The surface covered by this nanobody is made of short helices and their connecting loops, where exposed leucine, valine and proline side chains lie among polar and acidic ones. It belongs to the RCK C-terminal domain of the putative transport protein YpAngola_A3793 from Yersinia pestis bv. Antiqua. Every structure and binding effect described here is computed, not measured.

Target sequence: AFDSSYGQNRELLQTMNVAVRNPNLHGLSVQDVPLLNSDEVVCSRLKRGDLLMVPMPATVIEIGDYLHLVGQRDALEKVRLVVGE

Starting nanobody: EVQLVESGGGVVQPGGSLRLSCAASGFTFSNNFMYWYRQAAGIERELIASIYLGDITFYVKSVKGRFTISRDNSENTMYLQMNSLRAEDTGLYYCAKPAPASVGRRPLSRDRKKYWGQGTLVTVSS

In silico complex, binder last:
Amino acid sequence: AFDSSYGQNRELLQTMNVAVRNPNLHGLSVQDVPLLNSDEVVCSRLKRGDLLMVPMPATVIEIGDYLHLVGQRDALEKVRLVVGE
Amino acid sequence: EVQLVESGGGVVQPGGSLRLSCAASGFTFSNNFMYWYRQAAGIERELIASIYLGDITFYVKSVKGRFTISRDNSENTMYLQMNSLRAEDTGLYYCAKPAPASVGRRPLSRDRKKYWGQGTLVTVSS
């Protein structure tokens, strides 16, 4: 049985890269989309064309950005739906 | 014309409950990001809850587990159910939404502005 593995899934961090396709994010800062910087999900990197950066709270999001997200699976799936899927 | 009108504020004892409403008009309500902020005297307005696509929500730590944000797209209304109220919850409560996106209009370091309601006062005291 995987009872111990079931309990530890809450501690497993996963990653995903999500393109910003939701126009509602265009022009908002990371701090205005707190799903991206929470106890459950952190945006560790933002890629804009060839530029790769560490987003700060005041960093402004643009359509076409790629966000590197770290967090638990269920939380990441919710953020993906908001950002652009 | 975007309009946001809050209601439901009042005076309540600690431990009590209130339900705030934000009636919205002038935009497509579904799929918009909507926010609740509050402002206590002498303090900057702070985000306390937000709602995204359907039932995806966020809460700040100080209200998580006590407040519930929701919305009814058929009535174009957002709600904030506030339970287990404390004295520190006293303040003016605002709903907000971001202004429409304007790709390439402004230099990139500035936040998009928000539309705000007039606020509804919540007072938690004995």

Numbering runs sequentially along each chain, not by an antibody scheme, and residues are the binder's unless assigned to the target. Initially, Phe33 of CDR1 and Tyr52, Ile56 and Phe58 of CDR2 cover the hydrophobic patch, while CDR3 lies along the target loop around His26. Each mutant is built on and compared with the reference, the best design so far.

## Mutant 1

Of the two, the reference and the N31H/S102Y/V103L mutant, neither is predicted to bind better. His31 keeps the backbone hydrogen bond to target Asn24. In CDR3, Tyr102 settles against target Pro23 and His26 while Leu103 leaves that histidine, perhaps an even trade.

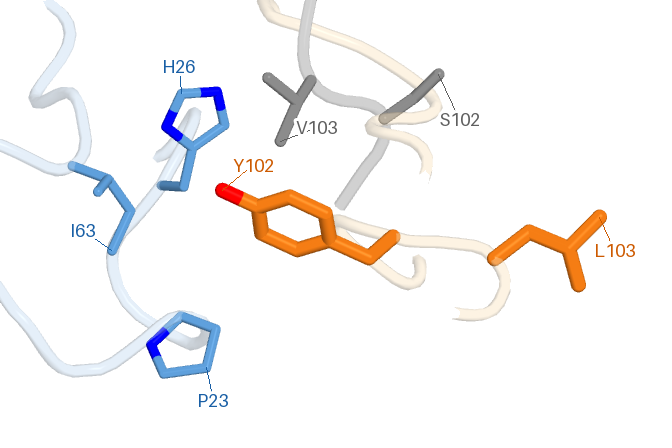
S102Y and V103L near target Pro23 and His26, with the old binder overlaid on the new pose (old side chains gray, new orange, target blue). Each close-up shows one of several predicted models, with close polar atoms joined by dashes; a bond that most other predictions lack is treated as absent in the text.

## Mutant 2

With V103P, the modelled interaction is undisturbed. Proline only grazes target His26, against which valine rested, but the backbone of Ser102 gains a hydrogen bond there. The valine appears dispensable.

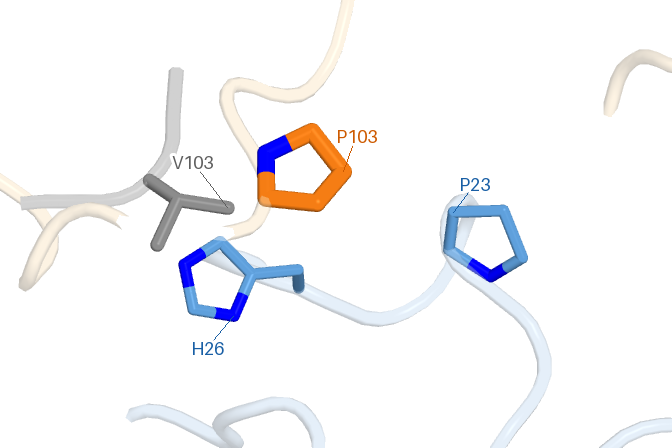
V103P beside target Pro23 and His26.

## Mutant 3

Here is what F58I, R110N and R112Q do: they leave predicted affinity about unchanged. The pose shifts, and position 58 moves from target Pro34 to Leu35 and Ser38. Gln112 loses arginine's hydrogen bonds to the target backbone, but new bonds, including one from Asn110 to target Gln31, may compensate.

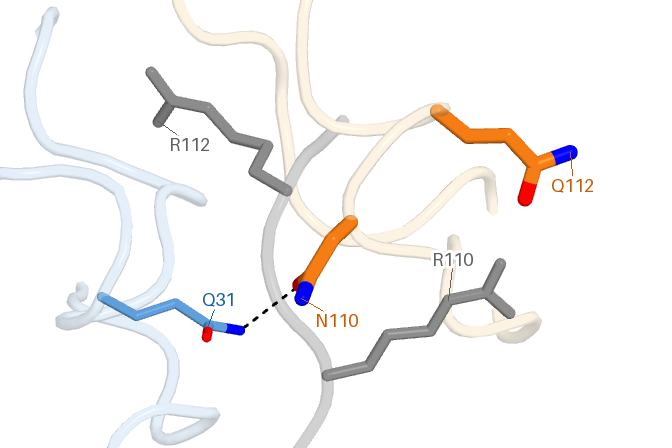
R112Q and R110N with target Gln31, the old binder overlaid on the new pose.

## Mutant 4

The F33H/V103N/D111N mutant seems, in the model, to bind less tightly than the reference. The smaller, more polar His33 loses phenylalanine's contacts with target Leu25 and Val82, a plausible cause, though not an isolated one. Asn103 leaves target His26, while Asn111 retains the hydrogen bond to target Ser29.

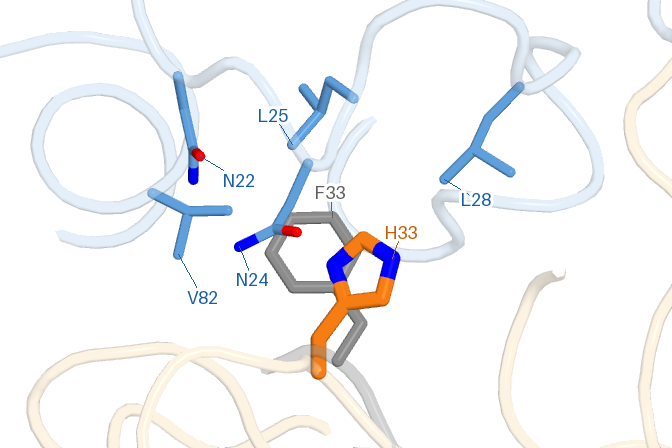
F33H among target Asn24, Leu25, Leu28 and Val82.

## Mutant 5

The F58Y/P98R/L108S mutant's predicted affinity is maintained. Tyr58 reaches beyond target Pro34 to Leu35 and Ser38, Arg98 adds a salt bridge to target Asp32, and Ser108 makes no lasting contact. Arg112 loses part of its hold on the target loop, possibly cancelling the gains.

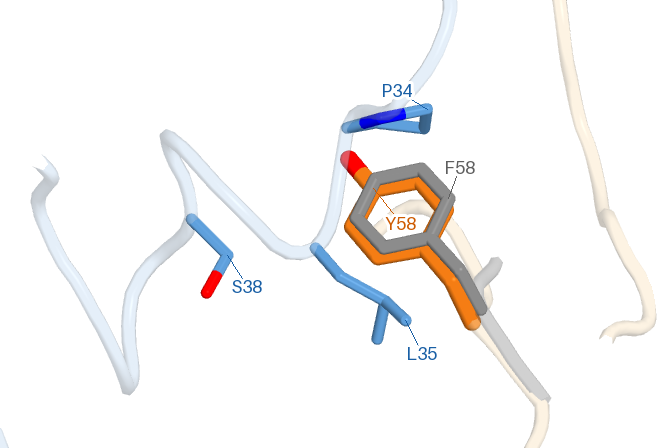
F58Y with target Pro34, Leu35 and Ser38.

## Mutant 6

Between the reference and the L108R/R112L/K114R mutant, the prediction finds little to choose. Arg114 preserves lysine's salt bridge to target Asp32, and position 108 stays peripheral. Leu112 keeps contact with target Leu28 but loses arginine's hydrogen bonds, perhaps offset by a backbone bond between Ala101 and target His26.

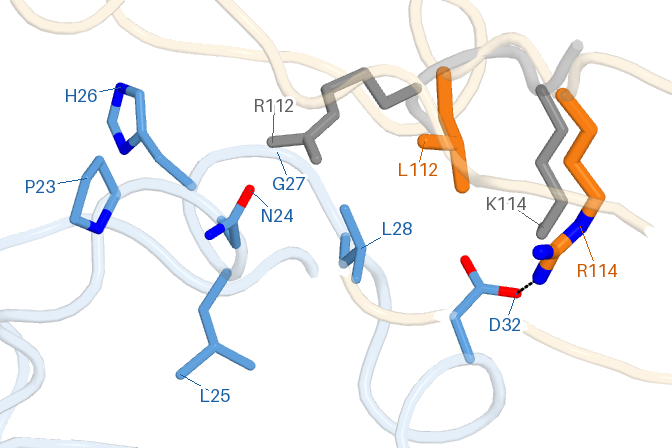
R112L and K114R near target His26, Leu28 and Asp32.

## Mutant 7

Due to Y52M, D111L and R112Y, the predicted interaction is undermined. Met52 still meets target Leu35 and Val82, but Leu111 and Tyr112 give up their predecessors' hydrogen bonds and the pose shifts. Losing both polar attachments together may be what costs.

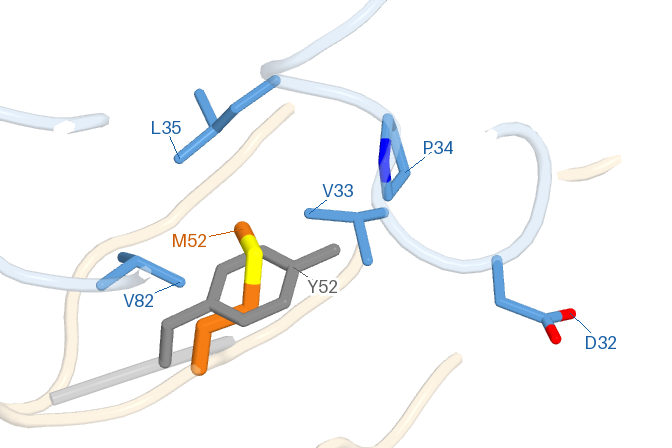
Y52M beside target Leu35 and Val82.

## Mutant 8

For Y52W/R110M/R112Y, computed affinity appears far lower than the reference's. Trp52 additionally reaches target Leu25 and Val33, Met110 has no stable partner, and Tyr112 moves to target Gln31 and Asp32. The pose shifts and Ile56 leaves target Leu35, suggesting that the new rings fit only by displacing the binder.

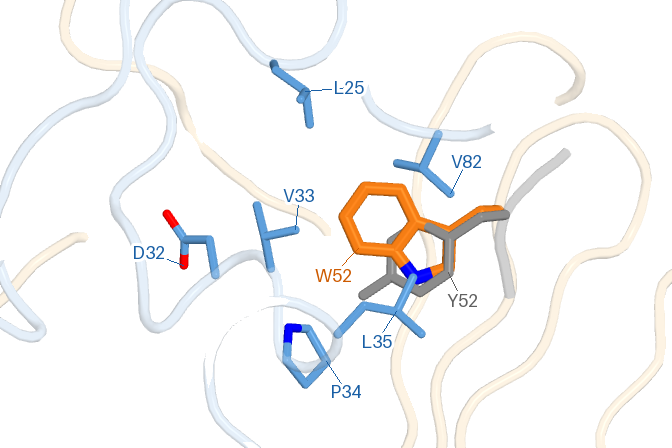
Y52W among target Leu25, Val33, Leu35 and Val82.

## Mutant 9

The L108S mutant's predicted affinity increases slightly, making it the reference. Leucine only brushed target Val60, and serine has no regular partner. Lys61 gains a salt bridge to target Asp39, but this also appears in mutants that do not improve, so the contacts leave the gain unexplained.

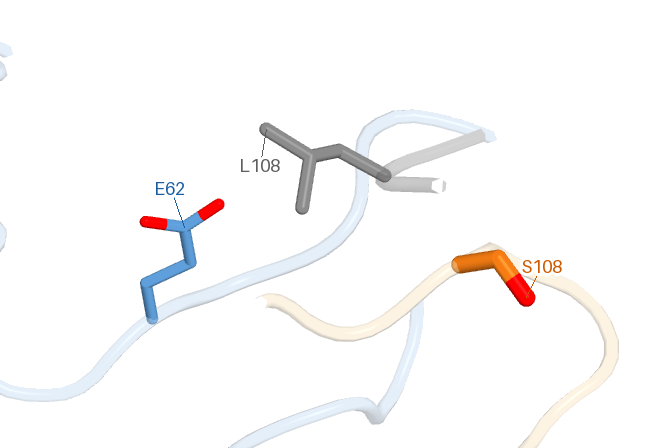
L108S with target Glu62.

## Mutant 10

Comparing T57I/P98W/A101W with the new reference, neither is expected to be the better binder. Position 57 still skims target Leu35. Trp98 adds contact with target Asp32, but Trp101 leaves target His26, so the added bulk seems to bring no net benefit.

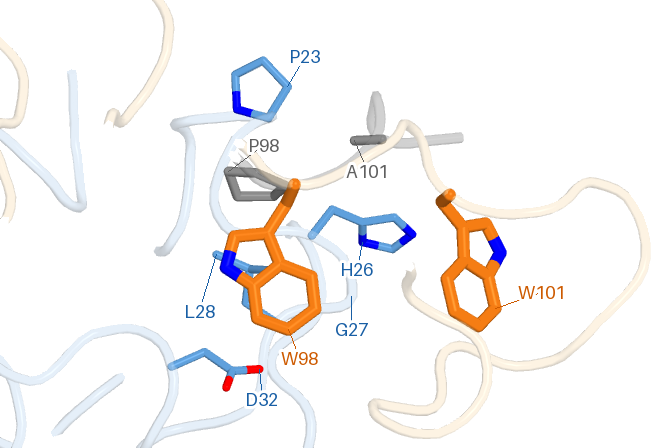
P98W and A101W near target His26, Gly27, Leu28 and Asp32.

## Mutant 11

Through F33N, Y52V and L53W, the modelled interaction is severely weakened. No reliable pose emerges, so new contacts cannot be read. All three original residues touched target Val82, and removing the rings at 33 and 52 probably strips away central hydrophobic packing, although Trp53 may contribute.

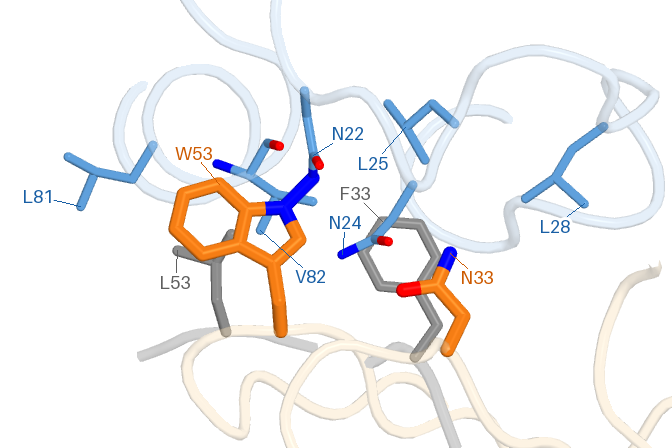
L53W and F33N with target Leu25, Leu28, Leu81 and Val82.

## Mutant 12

Together, F58D, A101S and R112L lower predicted affinity. Asp58 abandons target Pro34 and, despite a salt bridge to target Lys78, sits near the like charge of target Glu40. Ser101 stays on target His26, while Leu112 trades hydrogen bonds for contact with target Ser29 and Val60. Since mutant 6 tolerates R112L, the aspartate is the likelier culprit.

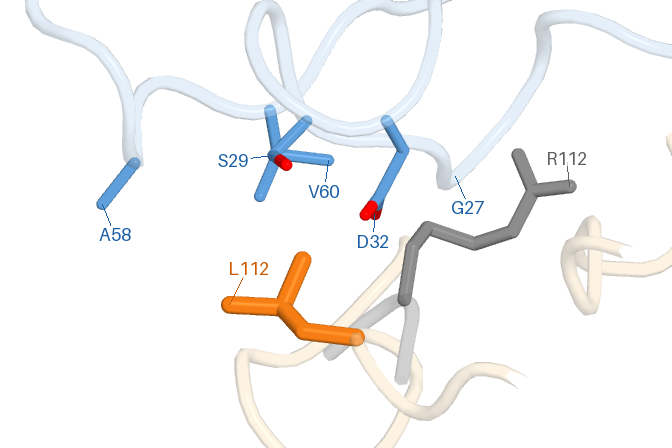
R112L near target Ser29 and Val60, the old binder overlaid on the new pose.

## Mutant 13

With N31Y, computed affinity seems the same as the reference's. This CDR1 position hydrogen-bonds to target Asn24 through its backbone, which probably explains why tyrosine, like histidine earlier, is accepted.

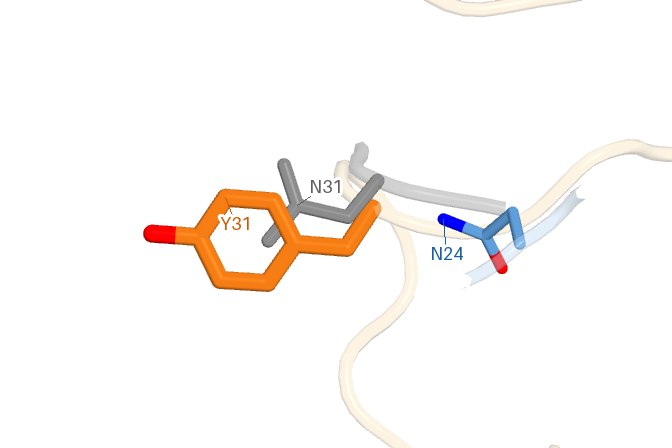
N31Y beside target Asn24.

## Mutant 14

The N31T/Y35N/I56D mutant's predicted affinity decreases sharply, and the binder cannot be placed with confidence. Tyr35 had bonded to the backbone of target Asp32, and Ile56 had nestled among target Leu35, Lys78, Leu81 and Val82. Shortening the first and charging the second probably matter more than changing the tolerant position 31.

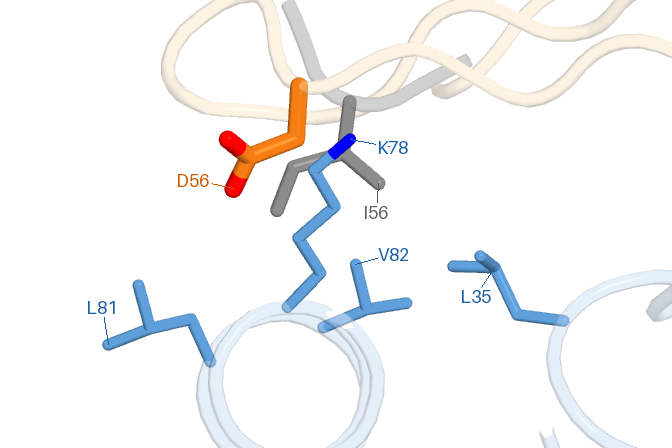
I56D with target Leu35, Lys78, Leu81 and Val82.

## Mutant 15

Of the reference and the F29I/G54F/S109P mutant, the slightly better predicted binder is the mutant, and all three changes carry forward. Phe54 lies against target Leu81, where glycine offered no side chain. Neither Ile29 nor Pro109 holds a target contact, so the ring is the simplest explanation, though effects on loop shape remain possible.

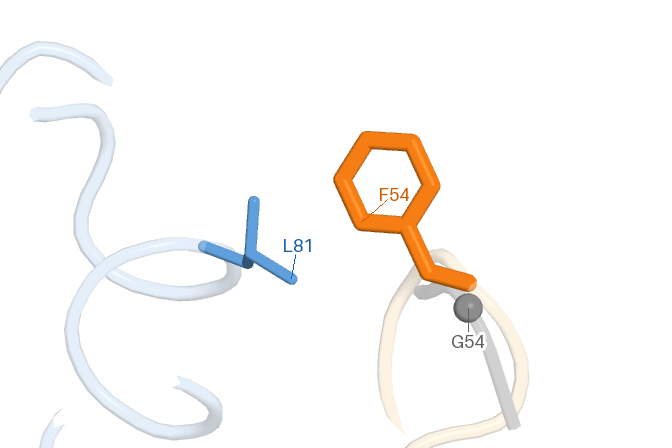
G54F beside target Leu81.

## Mutant 16

Due to L53N, F58W and S108L, the predicted interaction is reinforced, and this mutant becomes the reference. Where Leu53 made only glancing contacts, Asn53 hydrogen-bonds to target Asn22 and the backbone of target Leu81. Trp58 spans target Leu35 as well as Pro34. Leu108 returns without a lasting contact, so the two CDR2 changes probably supply the gain, in unknown shares.

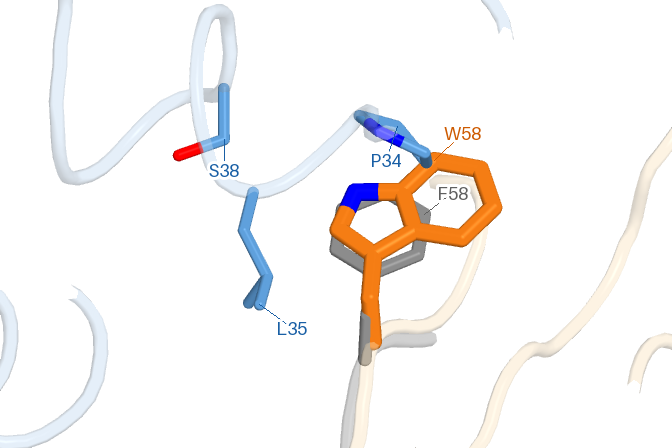
F58W with target Pro34, Leu35 and Ser38.

## Mutant 17

Here is what P107L does: it lowers predicted affinity. Leucine keeps proline's contacts with target His26, Val60 and Glu62 but loses target Gly27. Val103 and Arg105 also let go of target His26, suggesting that the rigid proline organizes CDR3.

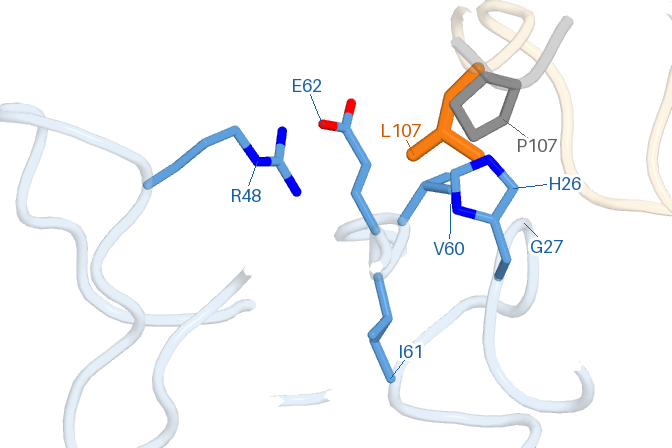
P107L among target His26, Gly27, Val60 and Glu62.

## The resulting design

Mutant 16 is the best overall and is predicted to bind far better than the start. It carries F29I, L53N, G54F, F58W and S109P, with position 108 back at leucine.

Final sequence: EVQLVESGGGVVQPGGSLRLSCAASGFTISNNFMYWYRQAAGIERELIASIYNFDITWYVKSVKGRFTISRDNSENTMYLQMNSLRAEDTGLYYCAKPAPASVGRRPLPRDRKKYWGQGTLVTVSS

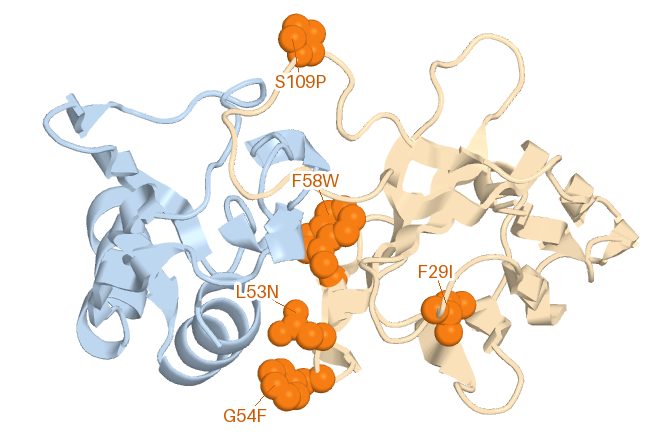
The final complex, with the target pale blue, the binder pale orange and side chains that differ from the start as orange spheres.

The predictions favor a hydrophobic center, with Phe33, Tyr52 and Ile56 gathered around target Val82 and its neighboring leucines. Aromatic rings at 54 and 58 extend it over target Leu81, Pro34 and Leu35. Around this center they favor polar groups with definite partners: Asn53 for target Asn22, and Tyr35 and a positive residue at 114 for target Asp32. In CDR3, proline is preferred to leucine at 107. Positions 31 and 103 are permissive, and Arg112 can sometimes be replaced when other contacts form.

The changes to avoid, mostly inferred from mutants with several at once, are polar residues at 33, acidic residues at 56 or 58, a short side chain at 35, and replacing Tyr52 and Arg112 together. Extra bulk appears useful where it reaches hydrophobic target surface without disturbing the pose.